# A minibinder interface on a leucine-bearing loop of inorganic pyrophosphatase

A leucine in an aspartate-rich surface loop marks the centre of this site on the inorganic pyrophosphatase of Geobacillus stearothermophilus. A 66-residue minibinder meets the loop with its helices 1 and 3. All structures and effects described here are computed predictions, plausible but untested by experiment.

Target sequence: AFENKIVEAFIEIPTGSQNKYEFDKERGIFKLDRVLYSPMFYPAEYGYLQNTLALDGDPLDILVITTNPTFPGCVIDTRVIGYLNMVDSGEEDAKLIGVPVEDPRFDEVRSIEDLPQHKLKEIAHFFERYKDLQGKRTEIGTWEGPEAAAKLIDECIARYNEQK

Starting binder sequence: QPPKLSPEGIKEIIEYIATIERAYRKLTAPVTPEVRRTSRYRRKRRRLRRLLRYYRRKLRRALAAQ

The two are predicted to dock like this:
Amino acid sequence: AFENKIVEAFIEIPTGSQNKYEFDKERGIFKLDRVLYSPMFYPAEYGYLQNTLALDGDPLDILVITTNPTFPGCVIDTRVIGYLNMVDSGEEDAKLIGVPVEDPRFDEVRSIEDLPQHKLKEIAHFFERYKDLQGKRTEIGTWEGPEAAAKLIDECIARYNEQK
Amino acid sequence: QPPKLSPEGIKEIIEYIATIERAYRKLTAPVTPEVRRTSRYRRKRRRLRRLLRYYRRKLRRALAAQ
Repeated sequence: AFENKIVEAFIEIPTGSQNKYEFDKERGIFKLDRVLYSPMFYPAEYGYLQNTLALDGDPLDILVITTNPTFPGCVIDTRVIGYLNMVDSGEEDAKLIGVPVEDPRFDEVRSIEDLPQHKLKEIAHFFERYKDLQGKRTEIGTWEGPEAAAKLIDECIARYNEQK
Repeated sequence: QPPKLSPEGIKEIIEYIATIERAYRKLTAPVTPEVRRTSRYRRKRRRLRRLLRYYRRKLRRALAAQ
């Protein structure tokens, strides 16, 4: 039987933040990249998987649905339940989505179909629109399930290891 | 013991190269001198160039093995 991928999500931006925090790995500090230009707020914890490499040259991004917001630099042991495909300026971009392994409120959440569907709409809407006042367009694709997400994670881990 | 890739595997590498090339153009086309000096820009540019070299080499080896 399929087992969901469990990962360590390194969180940059907590749920509800209008601040776009980014970790500067070389200096070991968080920097405020910007306050979002729109009155929009991150709909989930947002960060990345360390030791991964996507085809755009960045680590693989992840969203984590949590009971309460965390903080920049928090690591969350996360069960991955899918990902959102996006197209930004003709370039594919994938955002994983998951839930905390150690929070029993999410024990029954194993795939994107197990979340309230309006939550998925809110997440997609955020990424579609949050750059509107920057004059940038993002095209939202499809939500993919946990098996596809696990394969994507394995690919990005392998790529990271082959490039070192 | 040279590895062989299926036609689907070869097509996948070609698509990866195209994707990385688009990412590289997106990164480099609108850059100012200030942005070019940042460690973030330089690291990402280096990673994309390494990815291109890696997949182009992988493609050459796969085609030679056919």

At the outset, binder Tyr16, Thr19, Ile20 and Leu51 surround that leucine, target Leu55. Basic residues of the binder pair with target Glu22, Glu26, Asp58, Asp88 and Glu91, while binder Tyr54 and Tyr55 reach the target helix bearing Arg159, Glu162 and Gln163. Each candidate is built on the best design so far, called the template, and compared with it. All mutations are in the binder.

## The central loop and its acidic neighbours

The predicted effect of p.Tyr16Ile on binding is detrimental. Both side chains rest against target Leu55 from helix 1, but in the candidate binder Lys26 loses its salt bridge to target Glu91, and binder Arg40 lies near the like charge of target Lys20. These indirect changes may account for the cost. Tyr16 stays in the template.

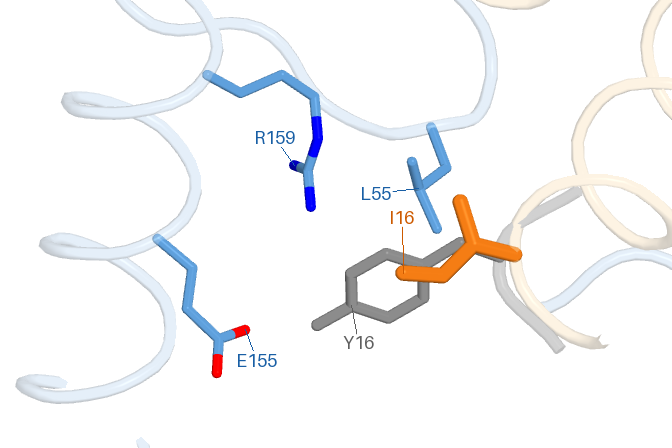
Binder mutation p.Tyr16Ile, with the old side chain in gray, the new one in orange, and target Leu55, Glu155 and Arg159 in blue. The close-ups each come from a single predicted structure, whose polar contacts are dashed; the text counts only contacts that most of the models share.

Taken together, p.Arg43Lys and p.Leu51Thr appear to disfavor predicted binding strongly. On helix 3 of the template, Arg43 forms a salt bridge with target Glu26, and Leu51 nestles among target Leu53, Leu55, Arg159 and Gln163. The candidate cannot be placed reliably on the target. A small, polar threonine may fill the leucine's niche poorly, but the two effects cannot be separated here. Neither mutation is kept.

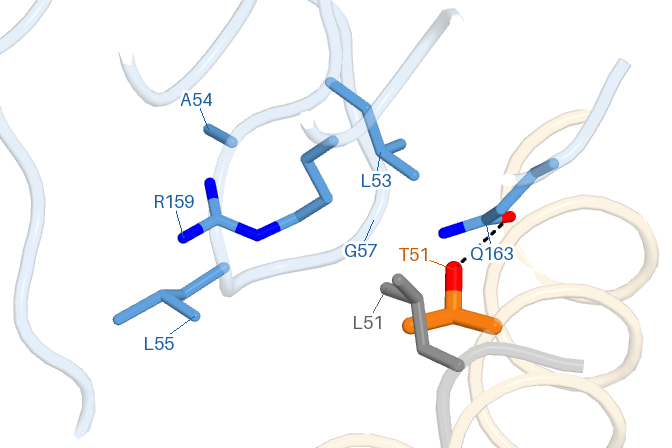
Mutation p.Leu51Thr among target Leu53, Leu55, Arg159 and Gln163.

The pair p.Lys11Arg and p.Arg47Thr is expected to strengthen the complex greatly. Position 11, on helix 1, has no lasting target contact with either residue. On helix 3, Arg47 hydrogen-bonds to the backbone of target Gly57 and pairs with target Asp58, whereas Thr47 sits against target Leu53 and Gly57. Binder Ser39 and Arg50 gain hydrogen bonds to target Asp24 and Gln163, respectively. A compact side chain may help the helix settle against the loop, although neither mutation is tested alone. Both enter the template.

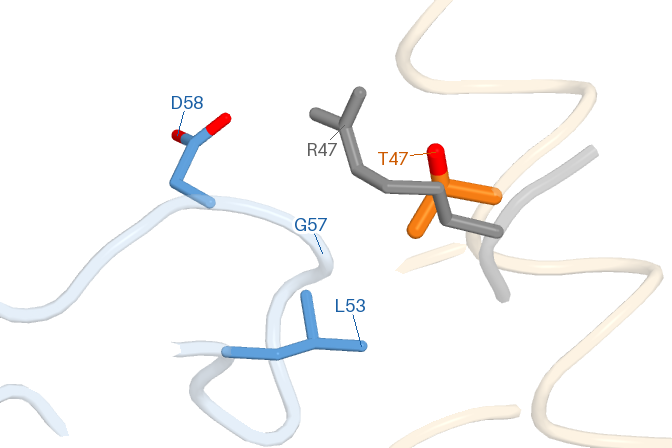
Mutation p.Arg47Thr beside target Leu53, Gly57 and Asp58.

The modelled effect of p.Arg40His on binding is slightly detrimental. Arg40, on helix 3, forms a salt bridge with target Glu22 despite the nearby target Lys20, while histidine only grazes target Asp58. The hydrogen bonds from binder Lys26, Ser39 and Arg50 also disappear. A shorter, mostly uncharged side chain probably cannot sustain the ion pair, and Arg40 is retained.

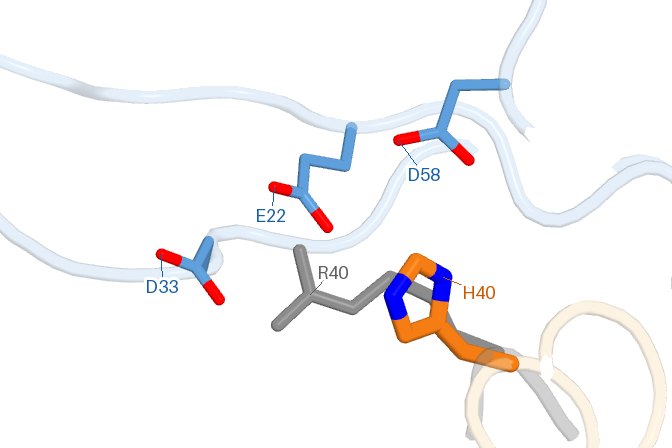
Mutation p.Arg40His with target Glu22, Asp33 and Asp58.

In combination, p.Arg43Asn and p.Leu48Asn appear to disfavor binding in the model. In this template, Arg43 reaches target Asp58 and the backbone of target Gly57; Asn43 instead hydrogen-bonds to target Glu26. Further along helix 3, Leu48 covers target Asp56 and Gly57, which Asn48 hardly reaches. The lost salt bridge, the looser fit or both may be responsible, and the template is unchanged.

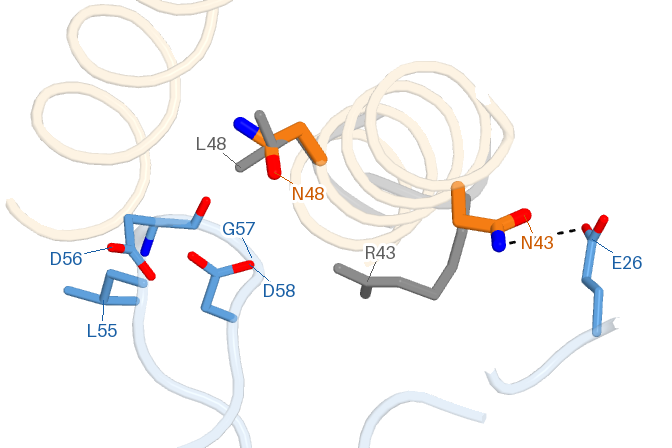
Mutations p.Arg43Asn and p.Leu48Asn with target Glu26 and the stretch from Leu55 to Asp58.

## The hydrophobic centre

The pair p.Ile20Met and p.Tyr55Glu is expected to weaken the complex greatly. Methionine preserves the helix 1 contact with target Leu55. On helix 3, however, binder Tyr55 hydrogen-bonds to target Arg159, and Glu55 finds no stable partner despite its complementary charge. Hydrogen bonds from binder Tyr16, Lys26 and Arg50 are lost too. Removing the tyrosine is a plausible cause, though a more flexible residue at position 20 may contribute. Both mutations are discarded.

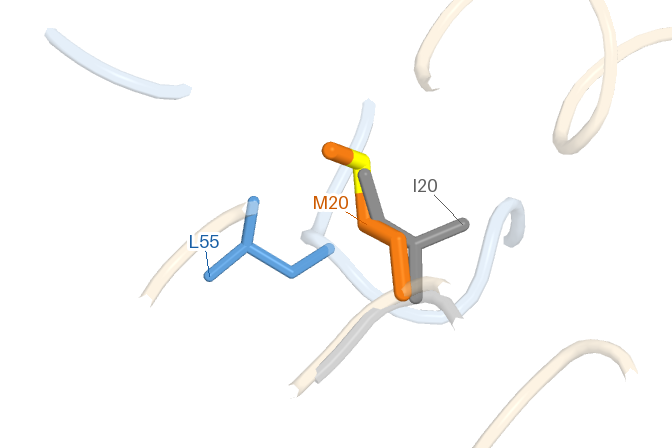
Mutation p.Ile20Met next to target Leu55.

The predicted effect of p.Leu48Arg on binding is severely detrimental. Leu48 lies against target Asp56 and Gly57, and with arginine no dependable arrangement of the complex emerges. Although the surroundings are acidic, this position probably sits too close to the loop backbone to accommodate a long, charged side chain. The template keeps Leu48.

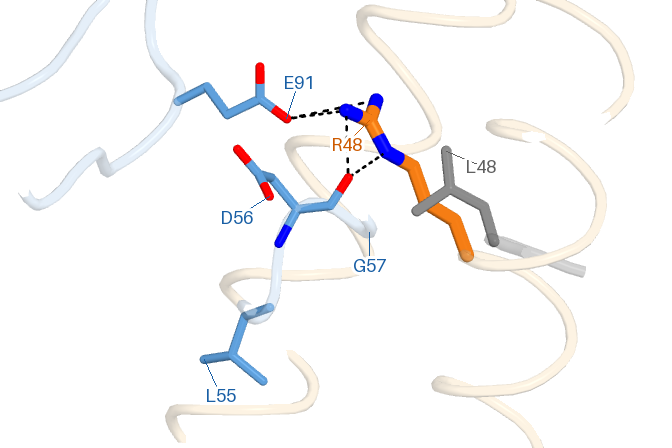
Mutation p.Leu48Arg with target Leu55, Asp56, Gly57 and Glu91.

Taken together, p.Tyr16Asp and p.Val31Ala appear to favor predicted binding slightly. Asp16 still touches target Leu55 but gives up the tyrosine's hydrogen bond to target Glu155. Position 31, in a binder loop, has no persistent contact before or after. Binder Arg22 gains a salt bridge to target Glu91, and binder Arg43 comes against target Glu26, which may offset the loss. Because isoleucine at position 16 also reaches target Leu55 and fares worse, that contact does not explain the result. Both mutations are carried forward.

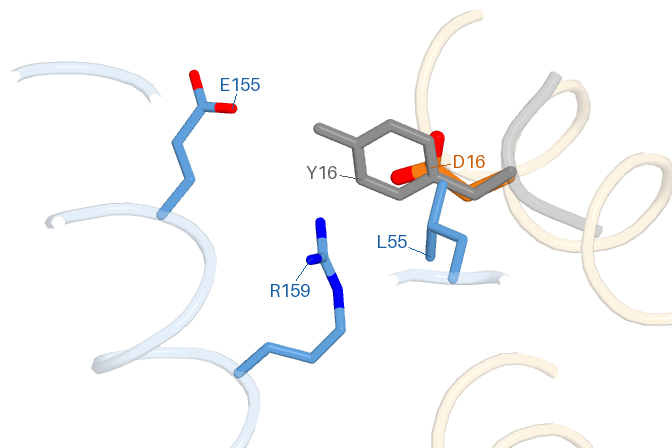
Mutation p.Tyr16Asp with target Leu55, Glu155 and Arg159.

## The binder's connecting loop and the charged face of helix 3

The mutation p.Pro30Gly is expected to leave the strength of the complex essentially unchanged. Neither residue engages the target from this loop position. Packing lapses between binder Arg22 and target Glu91, and between binder Tyr55 and target Arg159, apparently at little cost. Pro30 remains in the template.

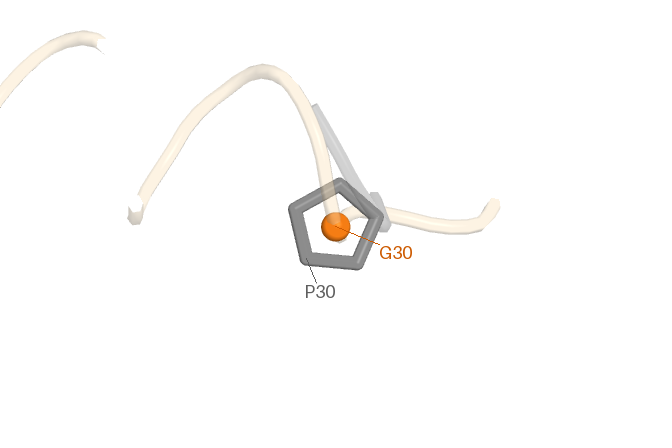
Mutation p.Pro30Gly, with no target residue near enough to be drawn.

The computed effect of p.Arg43Leu with p.Thr47Arg on binding is about neutral. Leu43 only brushes target Glu26, against which Arg43 rests. The restored Arg47 hydrogen-bonds to the backbone of target Gly57 but lacks the threonine's contact with target Leu53. Binder Arg50 gains hydrogen bonds to the backbone of target Gln163 and Lys164, so gains and losses may cancel. Arginine at position 47 is thus not always a liability, but the candidate is not adopted.

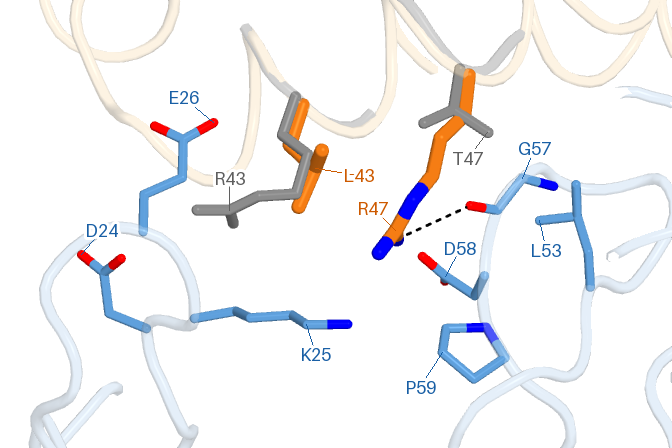
Mutations p.Thr47Arg and p.Arg43Leu with target Glu26, Leu53, Gly57 and Asp58.

Taken on its own, p.Arg43Lys appears to disfavor modelled binding. Lysine abandons the arginine's contact with target Glu26 and just reaches target Lys25, while binder Ser39 gains a hydrogen bond to target Glu26. Bringing two lysines together may be unfavorable, even though the substitution conserves charge. The template is unchanged.

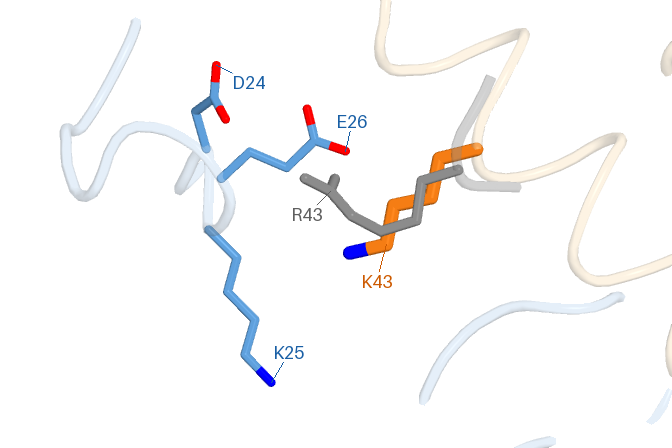
Mutation p.Arg43Lys facing target Asp24, Lys25 and Glu26.

The mutation p.Arg43Glu is expected to strengthen the complex slightly. Glutamate likewise leaves target Glu26 for a marginal contact with target Lys25, but here the charges are opposite. Binder Arg42 also forms a new salt bridge with target Glu26. The benefit may owe more to this neighbouring ion pair than to the faint contact made by Glu43, which joins the template.

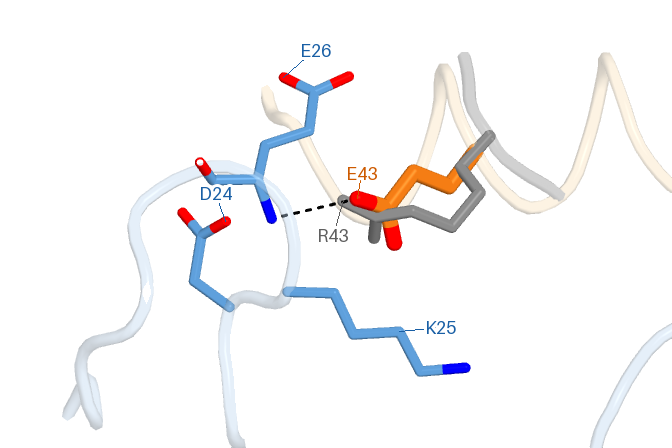
Mutation p.Arg43Glu facing target Asp24, Lys25 and Glu26.

The predicted effect of p.Arg40Ser with p.Thr47Arg on binding is strongly detrimental. Serine scarcely reaches target Glu22, so the salt bridge made by Arg40 is gone. Arg47 trades the threonine's packing for a hydrogen bond to the backbone of target Gly57 and a salt bridge with target Asp58. Binder Ser39 and Arg42 lose contacts with target Glu26, as does binder Leu51 with target Gln163. The earlier tolerance of Arg47 points toward position 40, although the backgrounds differ and neither mutation is isolated. Neither is retained.

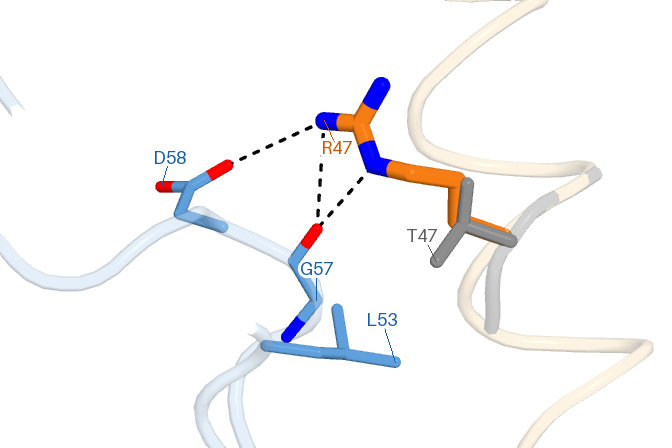
Mutation p.Thr47Arg beside target Leu53, Gly57 and Asp58.

## Helix 1 and the periphery

In combination, p.Thr19Tyr and p.Tyr54Lys appear to disfavor computed binding. Tyr19 keeps the threonine's contact with target Leu55, extends to target Asp56 and Glu91, and hydrogen-bonds to the backbone of target Glu92. Lys54 forms a salt bridge with target Glu162 but, unlike Tyr54, misses target Gln163. Binder Ser39, Arg42 and Thr47 lose their respective contacts with target Asp24, Glu26 and Gly57. The added interactions may come at the expense of the seating of helix 3, and the template stands.

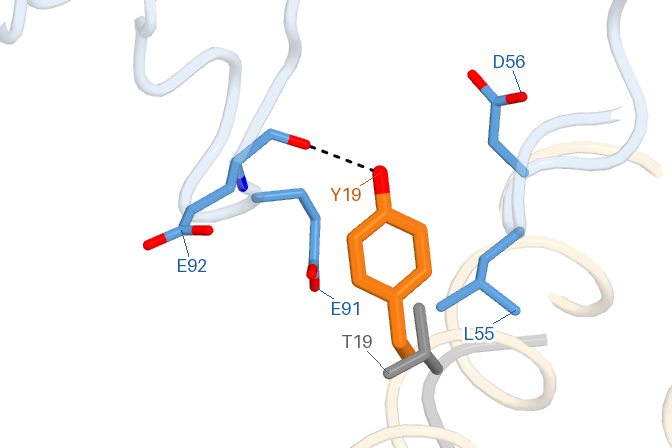
Mutation p.Thr19Tyr with target Leu55, Asp56, Glu91 and Glu92.

The mutation p.Ala23Asn is expected to leave the complex about as stable as before. Asparagine preserves the alanine's contact with target Asp56 and adds a hydrogen bond to the backbone of target Leu55. Binder Lys26 gains a salt bridge to target Asp88, but binder Ser39 lets go of target Asp24 and Glu26. Gains on helix 1 seem to balance losses on helix 3, and Ala23 stays.

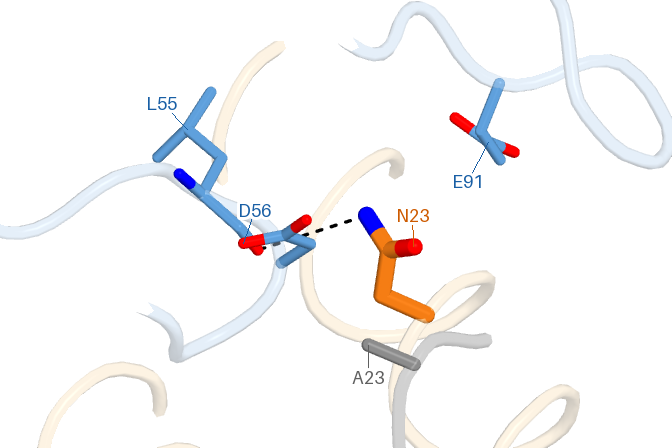
Mutation p.Ala23Asn with target Leu55, Asp56 and Glu91.

The modelled effect of p.Leu5Met on binding is essentially neutral. Neither side chain makes a sustained target contact from this loop near the binder's N terminus, which probably explains the tolerance. A new contact between binder Arg50 and target Lys164 brings no evident advantage, and Leu5 is kept.

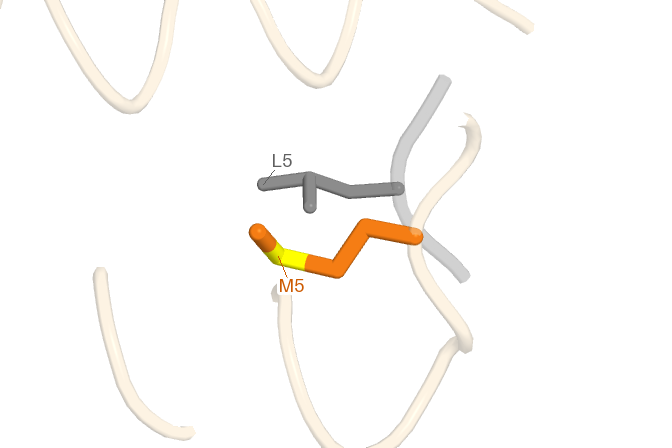
Mutation p.Leu5Met, with no target residue near enough to be drawn.

## The interface as a whole

The best design carries p.Lys11Arg, p.Tyr16Asp, p.Val31Ala, p.Arg43Glu and p.Arg47Thr. It is predicted to bind far better than the starting design, and its interface is modelled with confidence.

Final binder sequence: QPPKLSPEGIREIIEDIATIERAYRKLTAPATPEVRRTSRYREKRRTLRRLLRYYRRKLRRALAAQ

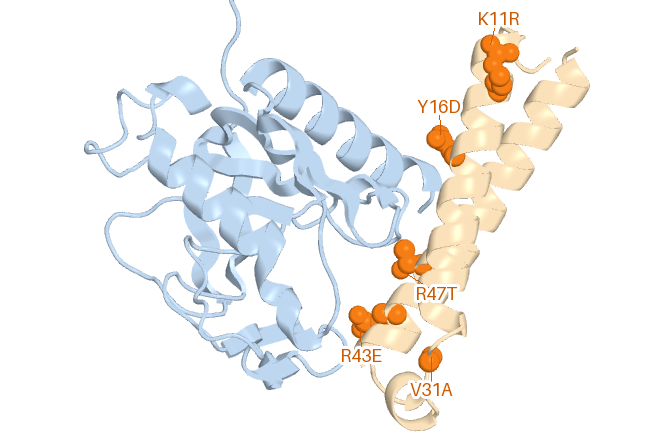
The final complex, with the target in pale blue, the binder in pale orange, and side chains that differ from the start as orange spheres.

The predictions favor a close, largely nonpolar fit over the target loop from Leu53 to Gly57. Binder Leu48 and Leu51 form its centre, supported by Asp16, Thr19, Ile20 and Ala23. A compact threonine at binder position 47 accompanies the largest gain, though arginine is tolerated in one setting. Against the target helix, the favored designs keep binder Tyr54 and Tyr55, with Arg50 hydrogen-bonding alongside.

Around this centre, the predictions favor long basic side chains that reach the target's acids: binder Arg22 to target Glu91, Arg40 to Glu22, Arg42 and Arg46 to Glu26, and Lys44 to Asp58. Binder position 43, near target Lys25, is an exception, where glutamate does slightly better than arginine and lysine does worse.

The clearest change to avoid is arginine at binder position 48, followed by isoleucine at 16, lysine at 43 and, more mildly, histidine at 40. Polar or charged replacements for binder Leu51, Tyr54 and Tyr55 also look unfavorable, although that evidence comes only from paired mutations.